User: I have a nanobody (VHH) designed against a protein adenylyltransferase from Pseudomonadota.

Target sequence: MGREIRSVDIAKGGTRFCTCGRIDAEAQKIFDALQKDHWLSGLNKERFCEKLAEYYCELNMIHPFREGNGRVQRIFFEHLALSAGYELDWENVSRDEWIQANIDGVNVNYGPMEKIFKRIVRPL

Starting nanobody: EVQLVESGGRLVRTGGSLRLSCAASGFTNSIGSFGWFRQAPGKEREVVAAIVLLMFTTWHADFVKGRFTISRDNAKNTVYLQMNSLKPEDTAVYYCAAVRAASRLRSADYWGQGTQVTVSS

The predicted pose of the binder on its target:
């Protein structure tokens, strides 16, 4: 099963992920920051999308998931969005746009990713 | 496969309290979140509350904040909706829904049959 990191494990420990997801100290710092930011709760849509893009791209640069694709990371952020009172509608995101947003995020340009999230984030 | 069975809906007076239950059975290990929805006659279905298992967090719609509380009993695989200070506008069929990790709450993978809550004056 490709569930290497679970939010339950993240929230439970606040410090470590399960052994199925070999997670380095850099990934843990990002998860700790998310917890300190209250899993992005209490933000309006604009601020939520800004923070979501930042955290998504920062985590992606560390590559904390073993499989080397974005599916597990997207699942994590889908549940984070639910926790904050939002959901993500991926139907309007083309493959090329998504790839380019991730490339830009590696170069610390979160703008394209933020644009995608502003388009797909919906209030519950 | 997951099955959800709601119970507890009944007639209550304005100001009363009621607890709904949603018993989950089957292959529940893939469930990341549960939600309560409601639908009044002639109205669109709306999200009432959600519990996100992965983050140990809950969310409640503004129109029920302070009155309704979602919770879960892990041992019984049961999700609850405690409803206090009930108002006539809370009258609806209440549905339990369950979401796998790759699904949206509004397009939840599993739904119960619903339980009727009626709040009288």
């Amino acid at each position: 099963m490709g569930r290497e990191i679970r939010s339950v494990d993240i929230a439970k420990g606040g410090t470590r992920f399960c052994t199925c997801g070999r997670i380095d100290a850099e990934a843990q710092k990002i998860f700790d920051a998310l917890q300190k930011d209250h899993w992005l709760s209490g933000l309006n849509k604009e601020r939520f999308c800004e923070k979501l893009a930042e955290y998504y791209c920062e985590l992606n640069m560390i590559h904390p998931f073993r499989e080397g694709n974005g599916r597990v990371q997207r699942i994590f952020f889908e549940h984070l969005a639910l926790s904050a009172g939002y959901e993500l509608d991926w139907e309007n995101v083309s493959r090329d746009e998504w790839i380019q947003a991730n490339i830009d995020g590696v170069n610390v340009n979160y703008g394209p990713m933020e644009k995608i999230f502003k388009r797909i984030v919906r209030p519950l | 496969e997951v099955q959800l069975v709601e119970s507890g809906g009944r007639l209550v007076r304005t100001g009363g309290s009621l607890r709904l239950s949603c018993a989950a059975s089957g292959f529940t290990n893939s469930i990341g979140s549960f939600g309560w929805f409601r639908q009044a006659p002639g109205k669109e279905r709306e999200v009432v509350a959600a519990i996100v298992l992965l983050m140990f967090t809950t969310w409640h719609a503004d129109f029920v904040k302070g009155r309704f509380t979602i919770s879960r009993d892990n041992a019984k695989n049961t999700v609850y909706l405690q409803m206090n200070s009930l108002k006539p506008e809370d009258t609806a069929v209440y549905y339990c829904a369950a979401v796998r990790a790759a699904s949206r709450l509004r397009s939840a993978d599993y739904w119960g049959q619903g339980t009727q809550v009626t709040v009288s004056s």

How does it sit on the target?

Reply: Every structure and effect described here is a prediction, and none rests on a binding measurement. Residues are numbered sequentially along each chain, not by an antibody scheme.

The nanobody's CDR2 lies against a target helix. Its Val52 touches target His79, Leu82 and Ser83, Leu54 and Met55 sit alongside, and Thr57 hydrogen-bonds to target Ser83. Binder Ser33 and the backbone of binder Ala101 hydrogen-bond to target His79, while CDR3 residues Arg104, Leu105 and Arg106 run along the target strand around Glu87. This design is the first template, and any variant that outranks the template replaces it.

User: What does p.Leu105Glu do?

Reply: Binder Leu105 rests against target Leu82 and Leu124 and makes a backbone hydrogen bond to Glu87. With glutamate there, predicted binding is greatly reduced. The variant cannot be placed reliably on the target, so its contacts are unknown. A charged group probably fares badly between leucines, especially near the like charge of target Glu87.

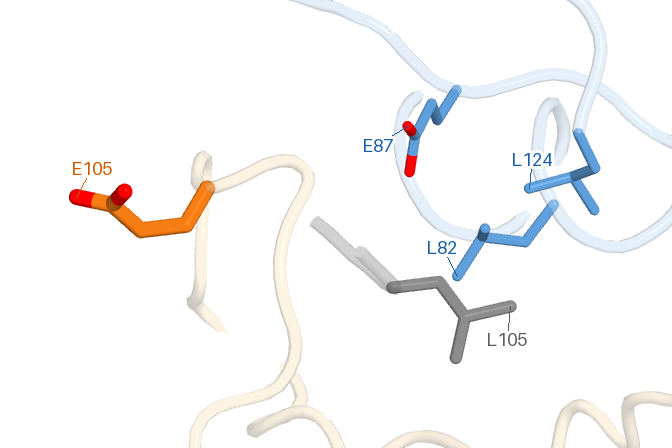
The p.Leu105Glu variant overlaid on the template's pose, with the old side chain gray, the new one orange, and target Leu82, Glu87 and Leu124 blue. Here and below, any dashes link polar atoms that lie close in one sampled model; the text counts only contacts that most of the models share.

User: And p.Leu53Ile?

Reply: Leu53, in the binder's CDR2, has no consistent contact with the target. Predicted binding is reduced, and the variant's placement is uncertain. Contacts do not explain this, though a side chain that branches closer to the backbone might alter the loop's shape.

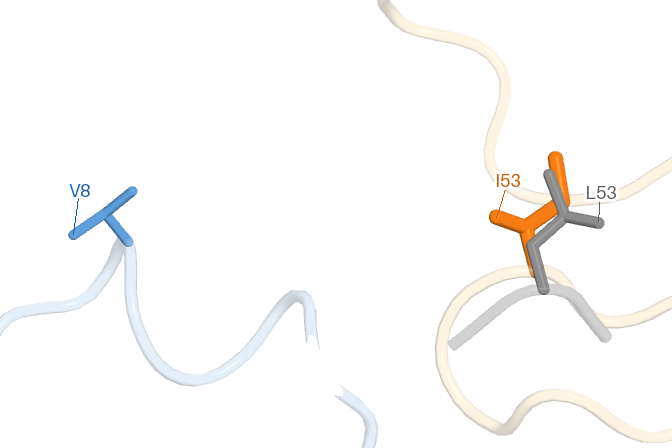
The p.Leu53Ile mutation, shown with target Val8.

User: What about its neighbor, with p.Leu54Gln?

Reply: Binder Leu54 lies against target Val8 and His79. Glutamine reduces predicted binding. No dependable arrangement of the complex emerges, but a polar amide is plausibly a poor substitute for leucine in covering those side chains.

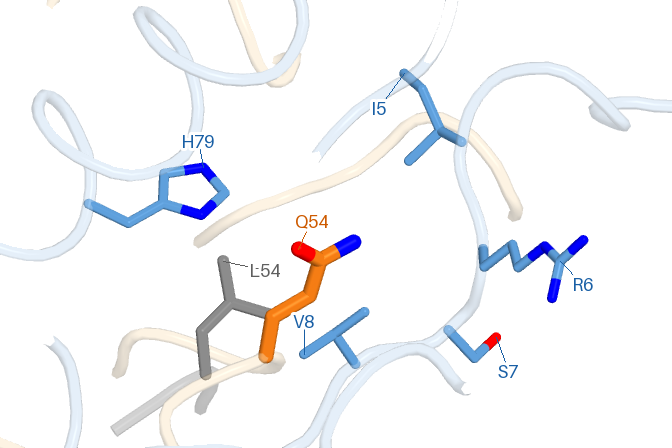
The p.Leu54Gln mutation beside target Ile5, Arg6, Ser7, Val8 and His79.

User: How does p.Asn29Ser + p.Phe56Asp fare?

Reply: In the binder, Asn29 of CDR1 grazes target Arg6, and Phe56 of CDR2 leans on target Ala11. Predicted binding is improved, and this variant becomes the template.

Ser29 now brushes target Ala11, Asp56 has no lasting partner, and binder Met55 gains contact with target Ser83. Replacing a bulky aromatic ring may let CDR2 settle better against the helix, but the mutations come together, so neither can take the credit alone.

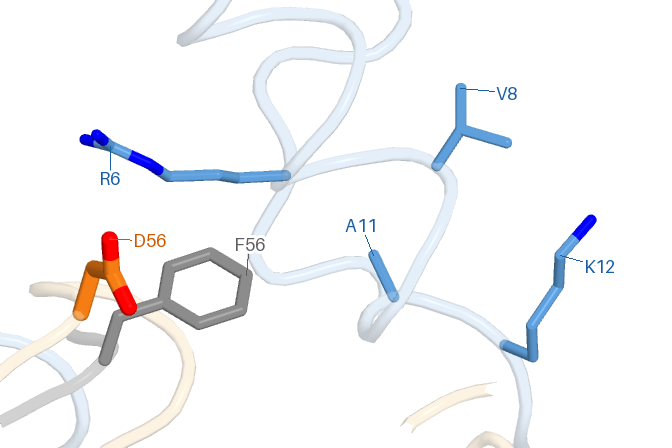
The p.Phe56Asp mutation, with target Arg6, Val8, Ala11 and Lys12.

User: What happens with p.Gly32Glu?

Reply: Gly32, in the binder's CDR1, only just reaches target His79. This mutation leaves predicted binding reduced. Glutamate makes fuller contact with His79 but forms no salt bridge, so the likely cost is a charged group partly shielded from water without compensation.

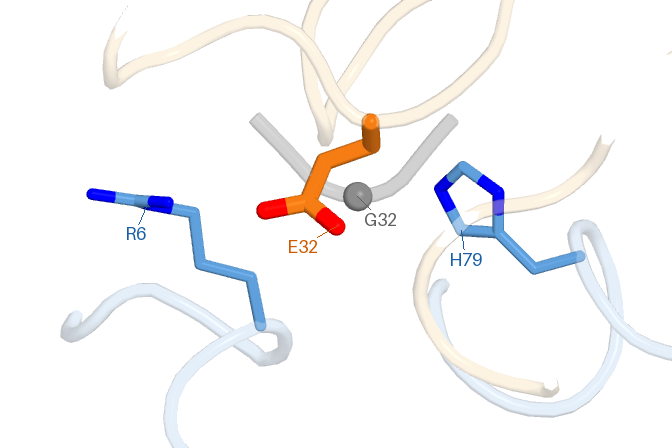
The p.Gly32Glu mutation near target Arg6 and His79.

User: And p.Leu105Ser?

Reply: In this template, binder Leu105 sits against target Leu82. Predicted binding is sharply reduced with serine, and the model gives no trustworthy placement. Since a small, neutral residue shares glutamate's fate, the loss of leucine's hydrophobic bulk is the likely common cause.

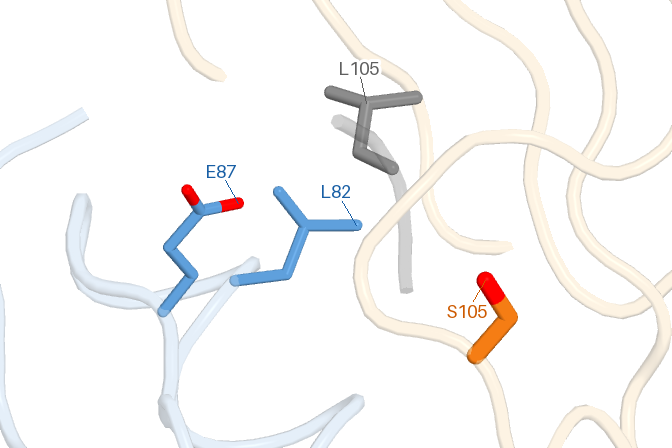
The p.Leu105Ser variant overlaid on the template's pose, with target Leu82 and Glu87.

User: What does p.Asp56Asn change?

Reply: Binder Asp56 holds no steady contact with the target. Predicted binding is essentially unchanged, so the template keeps aspartate. Asparagine finds no partner either, which suggests that the negative charge at this position matters little.

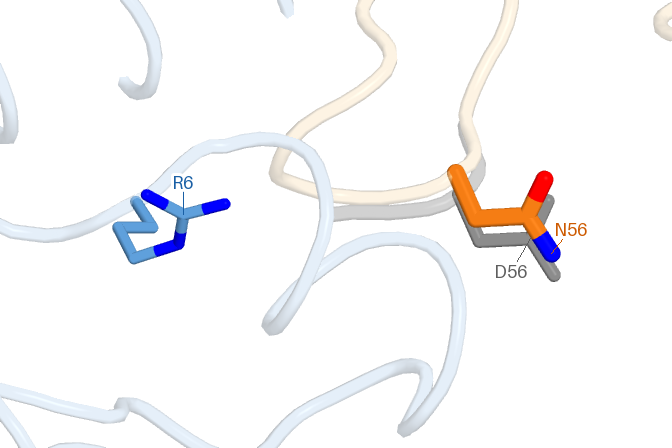
The p.Asp56Asn mutation, shown with target Arg6.

User: How about p.Val52Trp?

Reply: Binder Val52 nestles against His79, Leu82 and Ser83 on the target helix. Predicted binding stays about the same, and valine is retained. The nanobody adopts a different pose, however, with Trp52 touching target Leu82 and Leu124. The large ring probably cannot fit where valine does, so a similar outcome need not mean a similar interface.

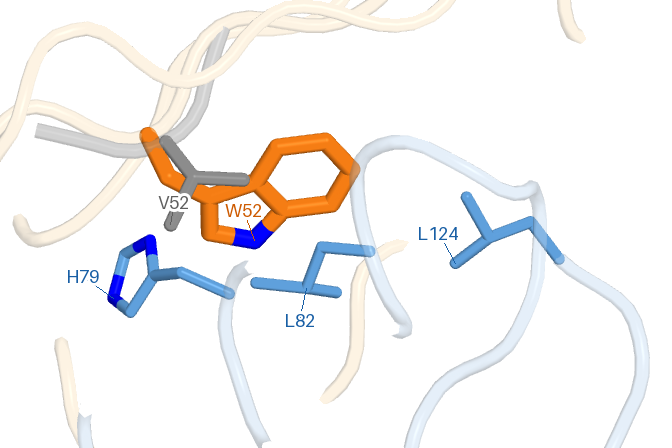
The p.Val52Trp mutation with target His79, Leu82 and Leu124, the template overlaid on the variant's pose.

User: What is the effect of p.Arg104Asn + p.Arg106Asn?

Reply: Binder Arg104 forms a salt bridge with target Asp89, while Arg106 lies along target Glu87 and pairs with its charge. The double mutation greatly reduces predicted binding, leaving no reliable picture of the complex. Short, neutral asparagines presumably cannot replace the arginines' attraction to this acidic stretch. The variant does not separate their contributions.

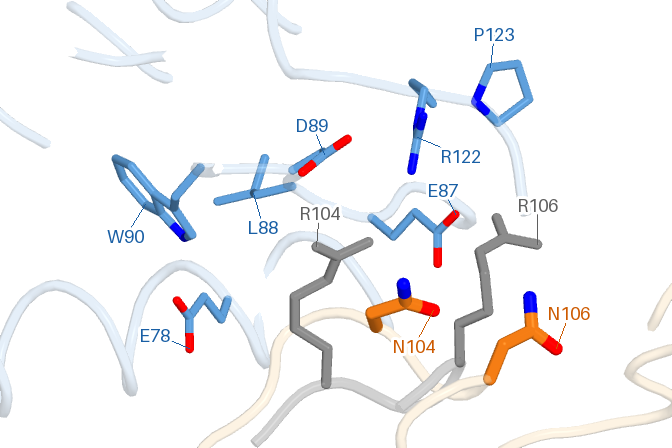
The p.Arg104Asn + p.Arg106Asn mutations, with target residues including Glu87, Leu88 and Asp89.

User: And p.Met55Leu?

Reply: Binder Met55 reaches target Trp39, Phe76, His79, Leu80 and Ser83. With leucine, predicted binding is improved, and the mutation joins the template. Leu55 has a narrower set of partners, target Trp39 and Leu80. Being less flexible than methionine, it may fit this hydrophobic patch while giving up less freedom of motion.

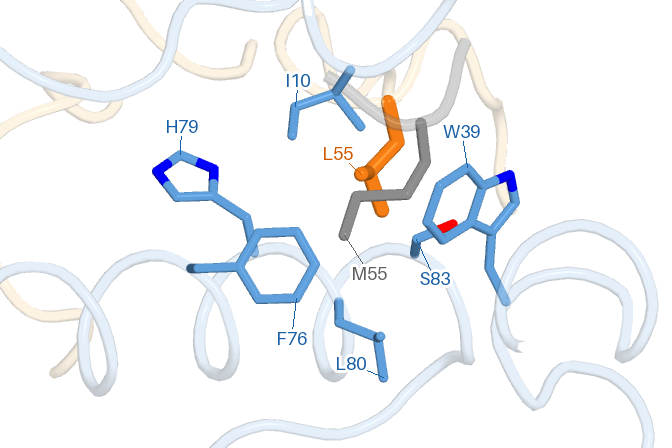
The p.Met55Leu mutation among target Ile10, Trp39, Phe76, His79, Leu80 and Ser83.

User: What does p.Gly32Val do?

Reply: Binder Gly32 still only skims target His79. Valine makes no appreciable difference to predicted binding, and glycine stays. Val32 rests against His79, so there seems to be room for a side chain, and glutamate's drawback is more likely its polarity or length.

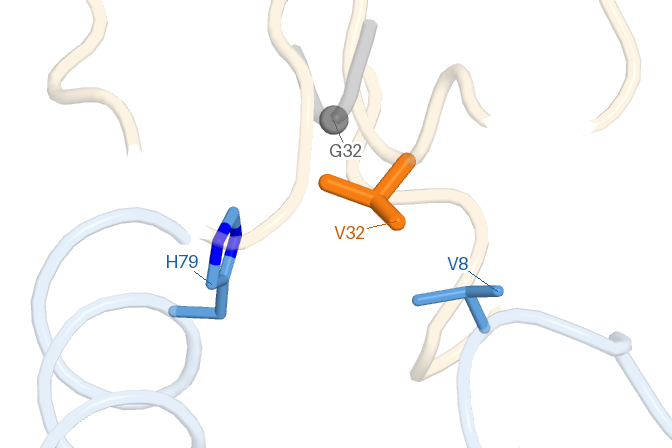
The p.Gly32Val mutation next to target Val8 and His79.

User: How does p.Arg100Asn fare?

Reply: Arg100, in the binder's CDR3, has no persistent partner on the target. Predicted binding is improved, making this variant the template. Asn100 also stays out of regular contact, so the contacts offer no explanation. An effect on the loop's shape or the binder's overall charge is possible.

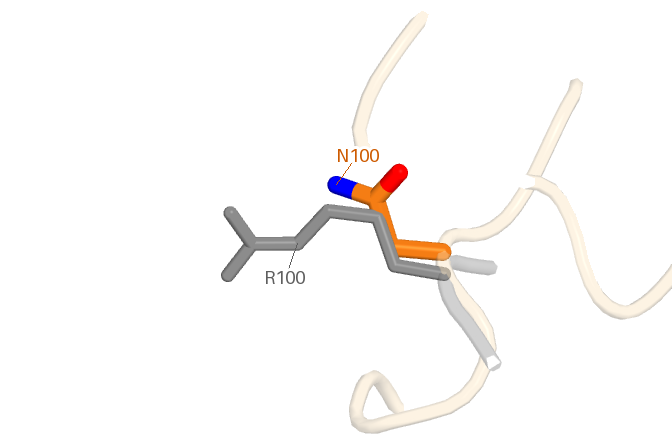
The p.Arg100Asn mutation, with no target residue near enough to be drawn.

User: What about p.Gly32Asn?

Reply: Binder Gly32 again has just a glancing contact with target His79. Here predicted binding is reduced. Asn32 presses on His79 and binder Ala50 gains contact with target Leu82, but the backbone hydrogen bond from binder Ala101 to His79 disappears, as does the contact between binder Leu105 and target Leu124. Taken with glutamate and valine, this suggests that a polar side chain is harder to accommodate here than a compact nonpolar one.

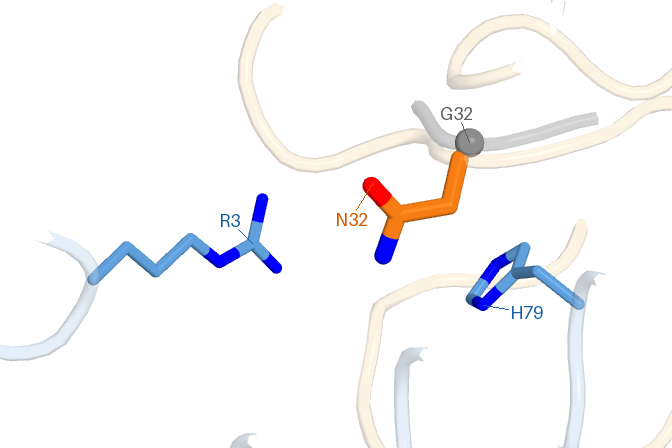
The p.Gly32Asn mutation, with target Arg3 and His79.

User: And p.Ala102Glu?

Reply: Ala102, in the binder's CDR3, lightly touches target Ile75. Predicted binding is about level with the template's, so alanine remains. Glu102 forms a salt bridge with target Arg71 and lies against Ile75, while binder Leu55 picks up target Phe76. These gains may be offset by the cost of immobilizing glutamate and stripping water from its charge.

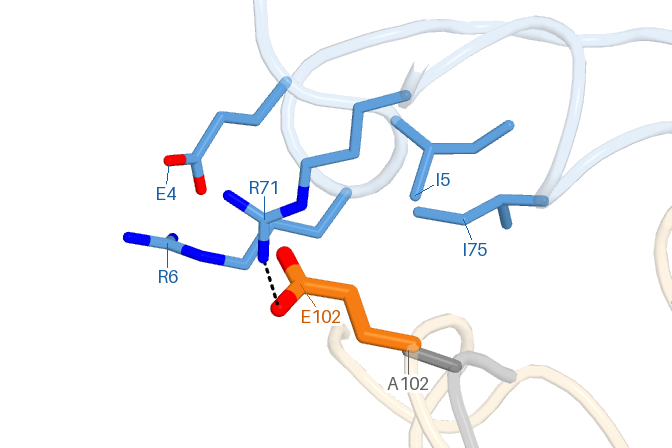
The p.Ala102Glu mutation, with target Glu4, Ile5, Arg6, Arg71 and Ile75.

User: What happens with p.Gly32Ala + p.Arg106Gly?

Reply: Binder Gly32 grazes target His79. Binder Arg106 makes a salt bridge with target Glu87, touches target Leu124 and hydrogen-bonds to its backbone. Predicted binding is strongly reduced, and the variant has no well-defined position on the target.

Losing Arg106 is the likelier cause, since position 32 tolerates valine and the other variant lacking this arginine also fares very poorly. Neither mutation is tested alone, so that remains an inference.

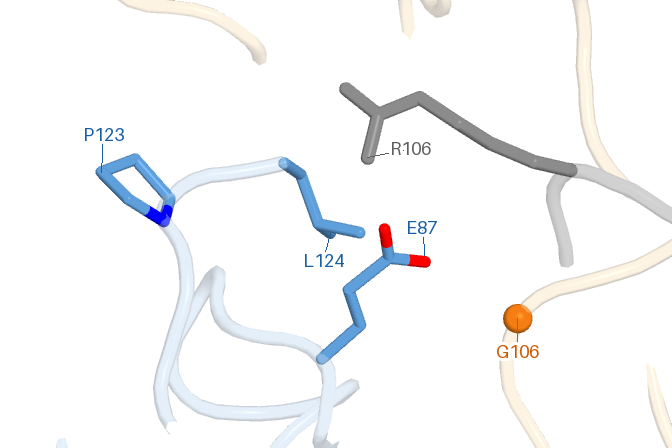
The p.Arg106Gly mutation overlaid on the template's pose, with target Glu87, Pro123 and Leu124.

User: Which design ranks highest overall?

Reply: It is the template carrying p.Asn29Ser + p.Met55Leu + p.Phe56Asp + p.Arg100Asn. Its predicted binding is greatly improved over the starting design's, and its interface is modelled with confidence.

Final sequence: EVQLVESGGRLVRTGGSLRLSCAASGFTSSIGSFGWFRQAPGKEREVVAAIVLLLDTTWHADFVKGRFTISRDNAKNTVYLQMNSLKPEDTAVYYCAAVNAASRLRSADYWGQGTQVTVSS

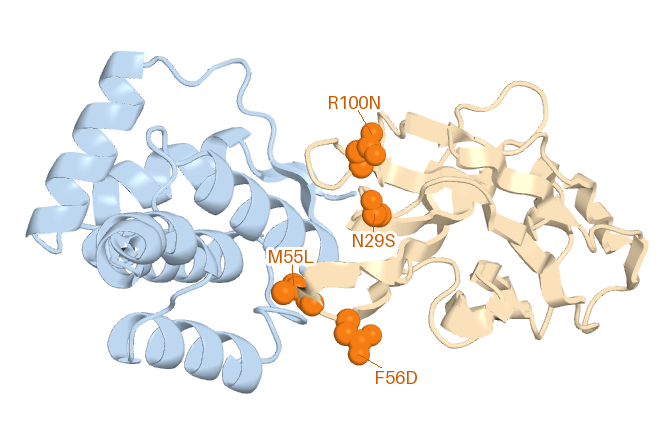
The whole final complex, with the target pale blue, the binder pale orange, and side chains that differ from the start as orange spheres.

User: So what does this target want from a binder?

Reply: The predictions favor hydrophobic side chains over the target helix and its surroundings. In the binder, that means Leu54 against target Phe76 and His79, leucine in preference to methionine at 55 against target Trp39 and Leu80, and Leu105 against target Leu82 and Leu124. Binder Val52 also covers the helix, where tryptophan shifts the pose without benefit.

Beside that surface, they favor a positive charge facing the acidic strand, most plausibly binder Arg106, which links target Glu87 and the backbone of Leu124. The modelled interface also includes hydrogen bonds from binder Thr57 to target Ser83 and from the Ala101 backbone to target His79, with binder Val47 and Trp59 against target Leu124, though no variant probes these binder positions.

Away from the main contacts, the predictions favor leucine over isoleucine at binder position 53, asparagine over arginine at 100, and Ser29 together with aspartate or asparagine at 56. Position 32 does best with glycine or valine. They disfavor polar replacements at 32, 54 and especially 105, along with combinations that remove Arg106, and they give no reward for an extra salt bridge from 102.